Side-chain replacements in a nanobody against Klebsiella LpfD

The target is LpfD, a long polar fimbrial protein from Klebsiella, and the sequence used may cover just one domain of it. The site is a surface of beta strands with adjoining loops.

Target sequence: MNKYIPTPIEDKSNQNNQGFACNPGGSIFDTGSLGYISLYFTRPFVGQVTIPPTVILSVYGTRKTGSYSGIPLTQISMSGSVTVPQSCEINTGKAINIDFEDIAANHFKTAGQMPKDFSPHVVNMTVACTNISAGVKIALSFQGMADTNDSTALATTNRDIAVRIENITGVKIPVISGLLPVNFNYPSQTGDTTMKIYPINTTGNLPSGGGFTATATIQAEIE

Starting nanobody (VHH, 124 residues): QVQLQESGGGLVQPGGSLRLSCAASGFTFSFSFMSWVRQAPGEGREWVSGISTSNSYKDYADSVKGRFTIARDNVKNTLYLLMDSLKSDDTAVYYCAKPTQNIGIRRVSSYDSWGQGTQVTVSS

The predicted pose of the binder on its target:
């Protein structure tokens, strides 16, 4: 009998004709006790899957080749659980700090508009994930306080100013609910995405002077 | 340590073409926004063009739009600038630049790593 028998196996037999003859006492036989089992998952999953107690091997014995009892001498069962975690880390865990610089207030009084002559900032974000299967989509969401006059924009410390996020083609990505798709490379488990970000006036009033700030948490959304 | 090395400059007649290259090392080039910046004699630095990591976003100063093309090769870690229809006003030292953060800004002060530069001279 081979030292290691791969599963699944059928109709493997260890015959021992010694010691069954007319002598007192018989031969002792065994079937081996060392092996390993590899699990193959045919569909991707996330979280925990419980394997119920499952018979994986039945051992039978007989004195006559081909004449086996319907009751095994012993059985080997398997049970347990498998957990498949998924996670993503954005920008290597580093915060992204965006400085819009000085903006002339008289260039910045039209509701729904960025400042006159302002160029949107283009921001690249990297994403590194674990255990993302092909076909699973990755996107970013921007969690923060929505502006009271434009619920799609991120509120700032200035009541007349909010921050707007767009994809590279100019499509608005609303705070909270909006999704910015990530161009993900499954072999490397990494991806990147690019956004445009700029301040907007939301009231039509001339904004007060001084600095303004806004904060958002960037979250990876896994399909 | 970030290393940027420009090449491909030279003397060319008006209307001519040049292709600049920038070899990059010491950082993950494929994760970095990259730009070209130029400095004409006696003038400050001028942002020329920028490109995102994915090649899907390219931006140009108005003075070069339609004549210059930025490109990158993330396998070779190389940034390119194809310059067509060159004018005498394009005479400058051209620098490859990497921003402090991965943010594409037309403002030169946002770039903290520079190459040695390559001279482009356009004269009749």
């Amino acid at each position: 009998m081979n030292k290691y028998i791969p599963t699944p196996i059928e109709d493997k037999s260890n015959q021992n004709n010694q010691g069954f003859a007319c002598n007192p006492g018989g031969s002792i036989f065994d079937t081996g006790s060392l092996g390993y089992i590899s699990l193959y998952f045919t569909r991707p999953f996330v979280g925990q899957v419980t394997i119920p107690p499952t018979v994986i091997l039945s051992v039978y014995g007989t004195r006559k080749t081909g004449s086996y009892s319907g009751i095994p001498l012993t059985q080997i069962s398997m049970s347990g659980s498998v957990t498949v975690p998924q996670s993503c880390e954005i920008n290597t865990g580093k915060a992204i700090n965006i400085d819009f610089e000085d903006i002339a207030a008289n260039h910045f009084k039209t509701a729904g508009q960025m400042p006159k002559d302002f160029s949107p900032h283009v921001v690249n974000m990297t994403v590194a994930c674990t255990n993302i299967s092909a076909g699973v989509k990755i996107a970013l969401s921007f969690q923060g306080m929505a502006d009271t006059n434009d619920s799609t924009a991120l509120a700032t410390t200035n009541r007349d100013i909010a921050v707007r996020i767009e994809n590279i083609t100019g499509v608005k990505i609303p705070v909270i609910s909006g999704l910015l798709p990530v161009n993900f490379n499954y072999p490397s488990q990494t991806g990147d995405t690019t956004m445009k970000i700029y301040p907007i006036n939301t009231t039509g009033n001339l904004p007060s002077g001084g600095g303004f700030t806004a904060t958002a948490t960037i979250q990876a959304e896994i399909e | 340590q970030v290393q940027l090395q420009e090449s491909g400059g030279g003397l060319v007649q008006p209307g001519g073409s040049l292709r600049l290259s920038c070899a990059a090392s010491g950082f993950t080039f494929s994760f970095s926004f990259m730009s070209w910046v130029r400095q004409a004699p006696g003038e400050g630095r001028e942002w020329v063009s920028g490109i995102s990591t994915s090649n899907s976003y390219k931006d140009y100063a108005d003075s070069v739009k339609g004549r210059f093309t930025i490109a990158r090769d993330n396998v070779k870690n190389t940034l390119y600038l194809l310059m067509d229809s060159l004018k005498s006003d394009d005479t400058a030292v051209y620098y490859c630049a990497k921003p402090t953060q991965n943010i594409g800004i037309r403002r030169v002060s946002s770039y903290d790593s520079w190459g040695q530069g390559t001279q482009v001279t356009v004269s009749s």

Numbering is sequential along each chain and follows no antibody scheme. All structures and outcomes here are computed rather than measured, with each effect judged by comparing predicted interfaces. Each trial is built on and compared with the baseline, meaning the best design so far.

1. S32G/R107K changes two loops of the starting nanobody. S32 in CDR1 has no consistent contact, while R107 in CDR3 forms a salt bridge with target E101. The variant ranks lower and is set aside. Its placement on the target is uncertain. Lysine keeps the charge but may reach the glutamate less well than arginine, although the glycine could also be responsible.

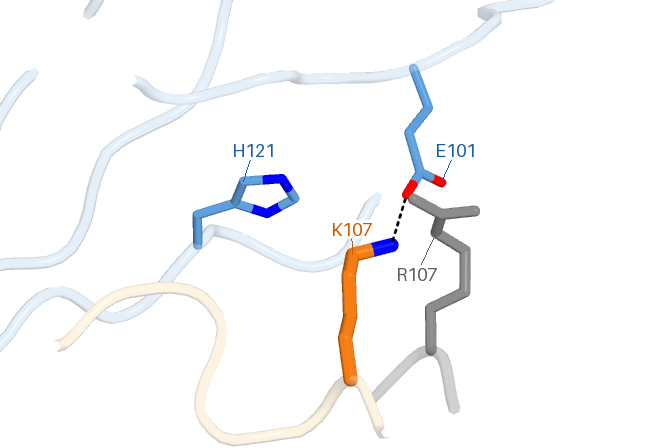
R107K beside target E101 and H121, with the old side chain in gray, the new one in orange and target residues in blue. Each close-up shows one of several predicted models, with close polar atoms joined by dashes; some don't hold up in repeat predictions, and the text doesn't count them.

2. F33N replaces a CDR1 ring that rests against target N124. Predicted binding is much weaker, and no reliable bound arrangement emerges, so F33 stays. Although N124 is polar, its flat amide can lie against an aromatic face, and a small polar side chain probably cannot supply the same packing.

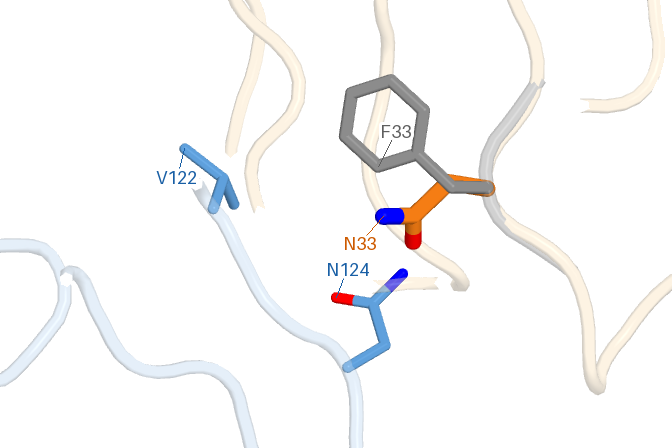
F33N, overlaid on the earlier design's pose, with target V122 and N124.

3. N102Y alters a CDR3 residue that sits against target N124 and shares a backbone-to-backbone hydrogen bond with it. This ranks far worse and is dropped. The complex is too uncertain to read contacts from. Tyrosine has the same backbone groups, so the likely trouble is a ring too bulky for the two main chains to stay paired.

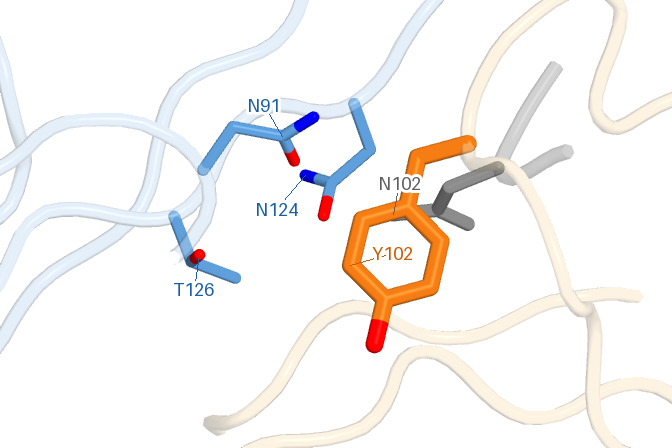
N102Y with target N91, N124 and T126.

4. T53A/N55G shortens two CDR2 side chains. T53 hydrogen-bonds to target D192, and N55 has no regular partner. Predicted binding is improved, and the pair becomes the baseline. A53 now bonds through its backbone to target N124, binder S52 gains packing on that same residue, and G55 stays out of contact. Smaller residues may let the loop settle against the strands, but neither replacement can be credited alone.

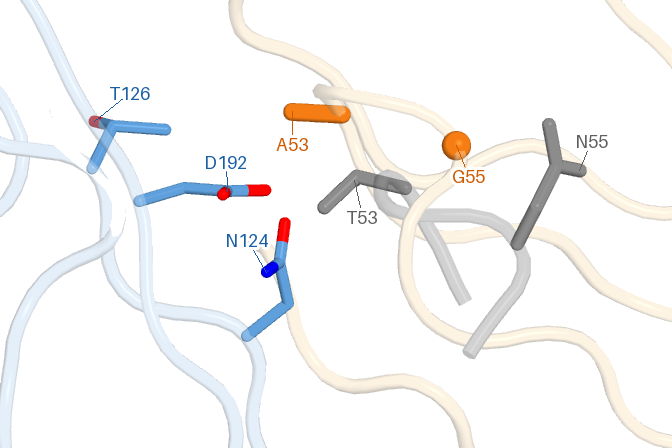
T53A/N55G with target N124, T126 and D192.

5. S52T/S54D/I105E adds a methyl group and two negative charges. In CDR2, S52 lies against target N124, and S54 bonds to target D192 through both backbone and side chain. I105 in CDR3 only grazes target H121 and V122. The set ranks worse and is not kept. T52 holds its contact and E105 gains a hydrogen bond to H121, but D54 puts its charge next to D192, making repulsion a plausible cause. Binder F31 also loses target T92, while binder Y57 trades target T194 for K196.

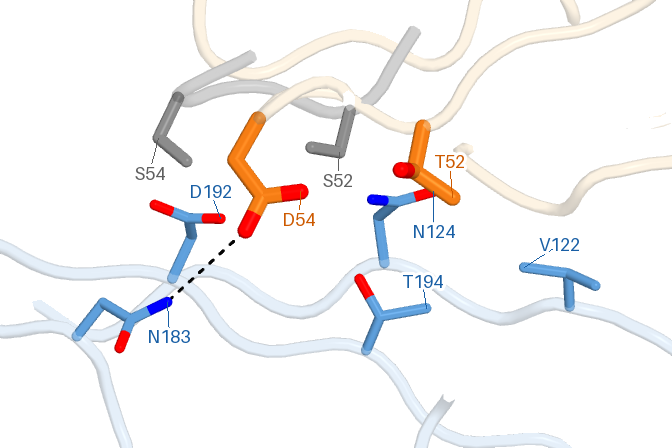
S52T/S54D with target V122, N124, N183, D192 and T194.

6. S56A/Y57R/R107N spans CDR2 and CDR3. S56 brushes target N183 and D192, Y57 covers target V122, I168 and T194, and R107 pairs with target E101 while hydrogen-bonding to H121. Predicted binding is greatly reduced, so the baseline stands. There is no dependable model of the new contacts. Putting a charge on a largely nonpolar patch and removing a salt bridge could both be costly.

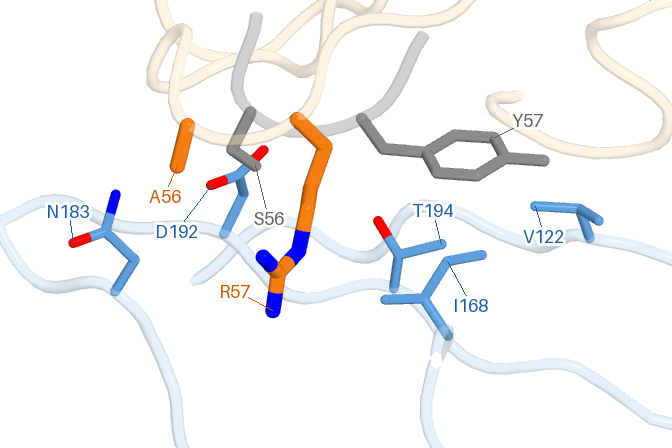
S56A/Y57R with target V122, I168, N183, D192 and T194.

7. F31N/F33G takes two rings out of CDR1. F31 packs against target T92, T126 and T190, whereas F33 touches target N124 only lightly in this baseline. The variant ranks far lower, and both rings stay. N31 merely skims T92 and T126, and G33 has only marginal contact with N124. Threonine methyl groups offer a ring useful nonpolar surface, which is probably lost here, though trial 2 suggests that removing F33 contributes too.

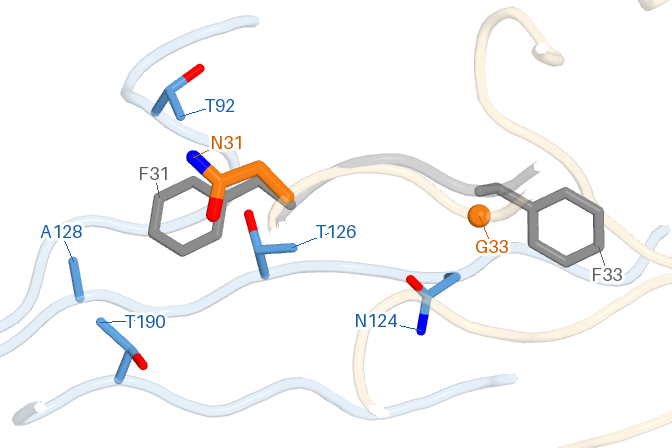
F31N/F33G with target T92, N124, T126, A128 and T190.

8. S54G/I103T/R107G trims three contacting residues. S54 bonds to target D192, I103 in CDR3 rests on target I96 and V123, and R107 engages target E101 and H121. The combination ranks higher, and all three replacements carry forward. G54 keeps the backbone bond to D192, T103 keeps the packing on V123, and G107 has no lasting contact. These contacts do not explain the gain, since none is added.

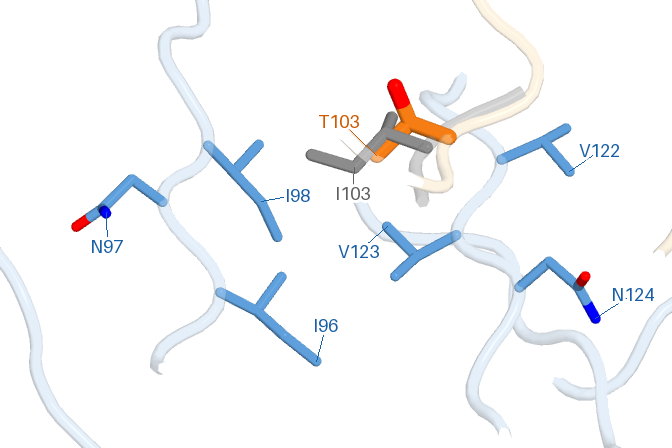
I103T with target I96, N97, I98, V122, V123 and N124.

9. A53Y/G104I enlarges two small residues. A53 makes a backbone bond to target N124 and sits against D192, while G104 in CDR3 pairs its backbone with that of target V122. The change is predicted to weaken binding sharply and is discarded. The nanobody cannot be placed with confidence. Both positions bring the main chain close to the target, so bulk at either may force the surfaces apart.

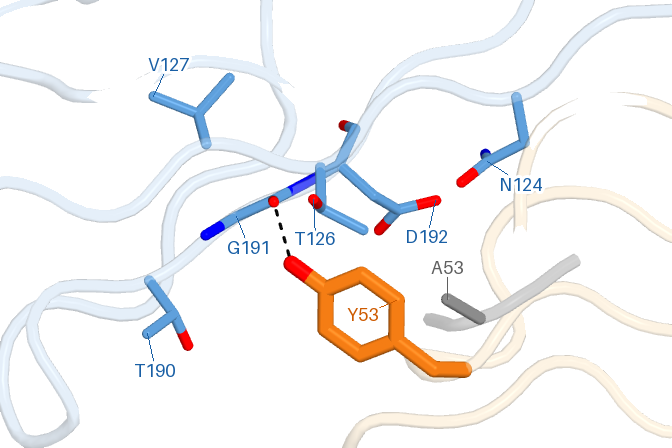
A53Y with target N124, T126, V127, T190, G191 and D192.

10. S32G/Y57F/G104V touches all three CDRs. S32 has no stable contact, Y57 lies across target V122, I168 and T194, and G104 has its backbone bond to V122. It ranks much worse, with no trustworthy bound structure, and the baseline is retained. A branched side chain at 104 is a suspect shared with trial 9, but the missing tyrosine hydroxyl could matter, as could S32G, which also appears in trial 1.

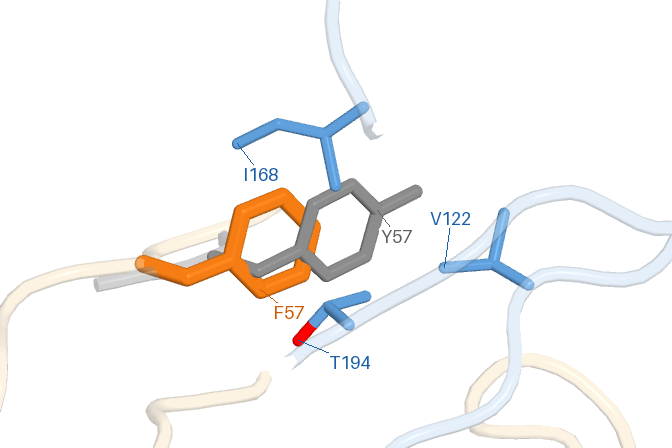
Y57F with target V122, I168 and T194.

11. F33V/G104E replaces the ring lightly touching target N124 and the glycine bonded to target V122. Predicted binding is weaker, and neither is adopted. V33 packs against N124, but E104 only brushes target H121 and V122. Binder N102 loses its hydrogen bonds to N124, and binder Q101 loses its bond to target N97. Binder T103 now pairs with the N124 backbone, and A53 gains a backbone bond to target D192. This suggests that CDR3 shifts along the strand, perhaps to accommodate the glutamate.

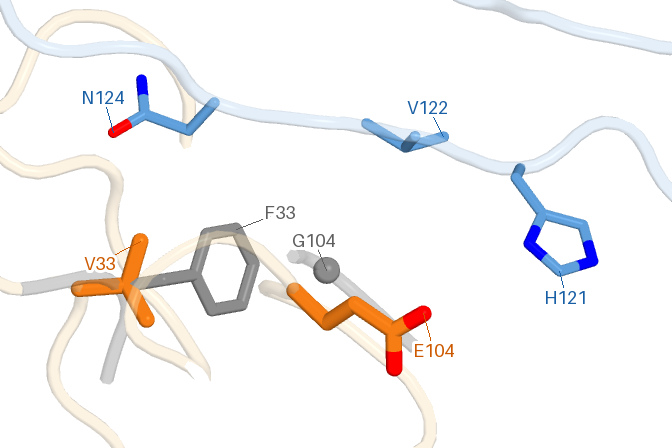
F33V/G104E with target H121, V122 and N124.

12. Y57V/Q101A shortens the tyrosine on target V122, I168 and T194, along with a CDR3 glutamine that leans on target N97 and bonds to its backbone. The pair ranks far lower and is left behind. No clear binding geometry is predicted. Valine probably cannot span the patch that the ring covers, and alanine cannot make the glutamine's hydrogen bond, but their shares of the loss are unknown.

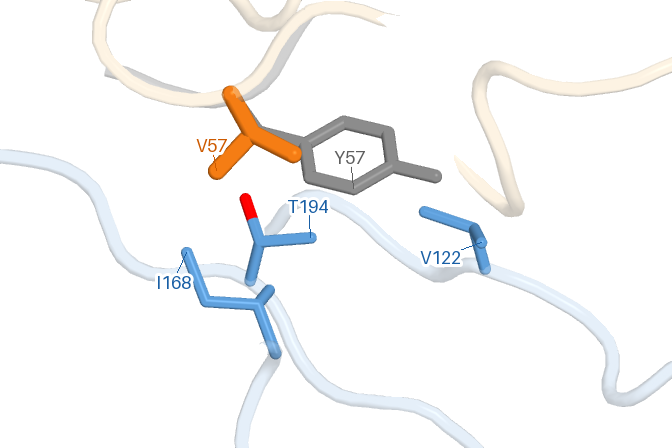
Y57V, overlaid on the earlier design's pose, with target V122, I168 and T194.

13. A53G removes one methyl group from the residue that packs against target D192 and makes a backbone bond to target N124. Predicted binding is much reduced, so alanine remains. The new contacts cannot be assigned reliably. The methyl may fill a small space, or alanine may restrain a loop that would otherwise have three consecutive glycines at 53 to 55.

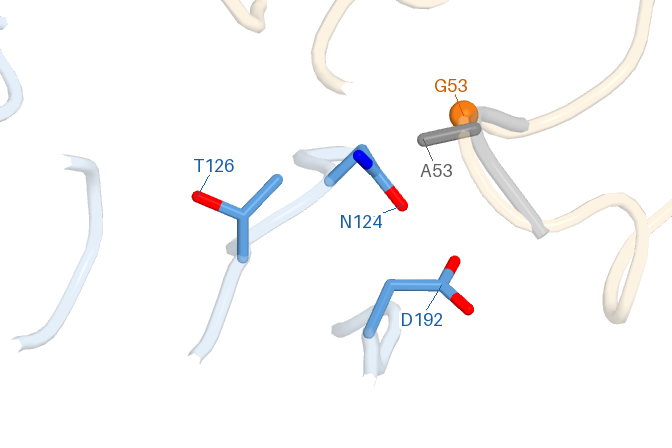
A53G with target N124, T126 and D192.

14. G107R puts the starting arginine back where glycine has no consistent contact. This is predicted to strengthen binding and gives a new baseline. The salt bridge to target E101 returns, the likely source of the gain, and binder A53 adds a backbone bond to target D192. The improvement in trial 8 therefore seems to come from S54G, I103T or both, despite the loss of arginine.

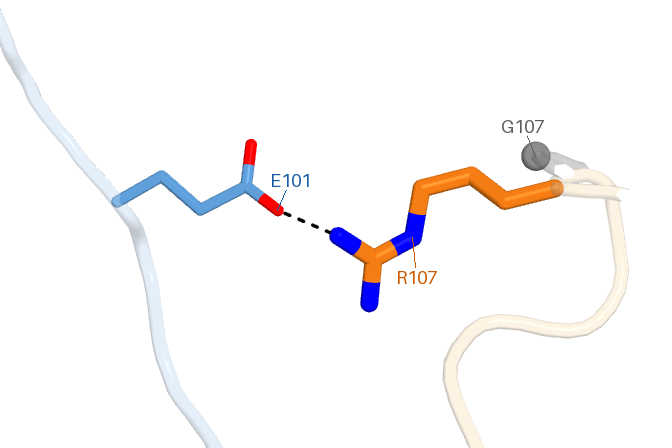
G107R with target E101.

15. G104S adds a small polar side chain where glycine now makes only glancing contact with target V122. Predicted binding is essentially unchanged, and the baseline keeps glycine. S104 packs against and hydrogen-bonds to target H121, and pairs with the V122 backbone. Binder T103, I105 and R107 gain contacts with target I98, V122 and H121, respectively. Serine appears to fit, but the added contacts bring no clear advantage.

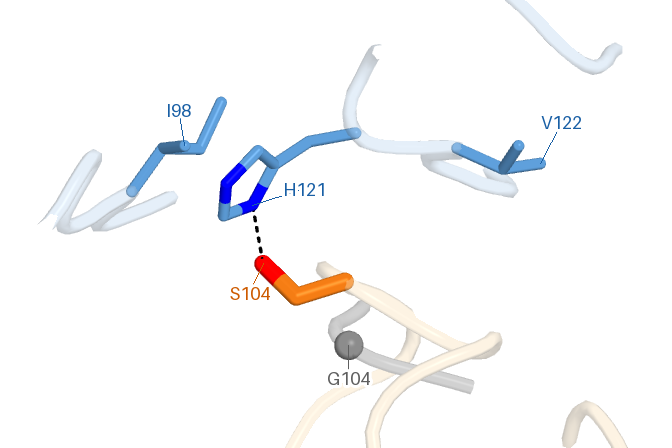
G104S with target I98, H121 and V122.

16. Q101P/T103G changes the CDR3 residues on either side of N102. Q101 bonds to the backbone of target N97, and T103 rests on target V123. The variant ranks far worse and is not carried forward. With its position on the target unresolved, the cause is a matter of inference: both contacting side chains are gone, and a rigid proline near a flexible glycine may reshape the loop.

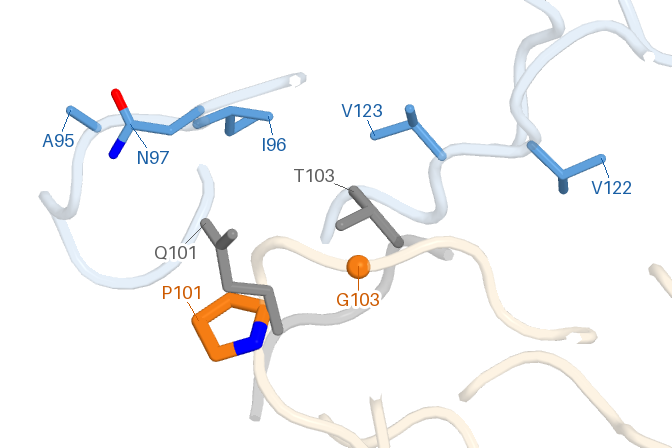
Q101P/T103G, overlaid on the earlier design's pose, with target A95, I96, N97, V122 and V123.

The best design overall comes from trial 14. It differs from the start by T53A/S54G/N55G/I103T, ranks far higher, and has a confidently predicted interface.

Final sequence: QVQLQESGGGLVQPGGSLRLSCAASGFTFSFSFMSWVRQAPGEGREWVSGISAGGSYKDYADSVKGRFTIARDNVKNTLYLLMDSLKSDDTAVYYCAKPTQNTGIRRVSSYDSWGQGTQVTVSS

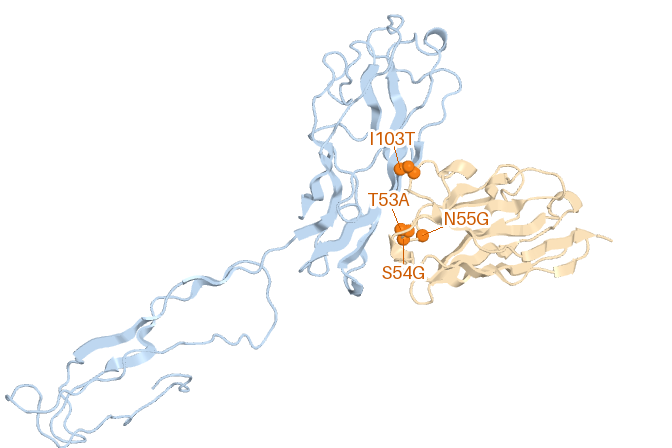
The final complex, with the target in pale blue, the nanobody in pale orange and side chains that differ from the start as orange spheres.

Against this target, the predictions favor close backbone contact flanked by aromatic packing. In CDR3, N102 pairs with the backbone of target N124, Q101 bonds to the backbone of target N97, and T103 and I105 rest on target V123 and V122. Arginine at binder position 107 complements target E101 and ranks above glycine in a direct comparison. Binder position 104 accepts glycine or serine, whereas isoleucine, valine and glutamate appear only in lower-ranking combinations.

In CDR2, the predictions favor small residues beside target N124 and D192: alanine at 53, with glycines at 54 and 55, although neither glycine is tested alone. The favored rings are binder F31 on target T92, T126 and T190, binder F33 on target N124, and binder Y57 on target V122, I168 and T194. Of these, only F33 has the support of a single replacement.

The clearest binder replacements to avoid are F33N, N102Y and A53G, each predicted to weaken binding greatly by itself. With less certainty, the predictions also argue against a negative charge beside target D192, a bulky residue at binder position 53, and the loss of the binder's F31, Y57 or Q101 side chains.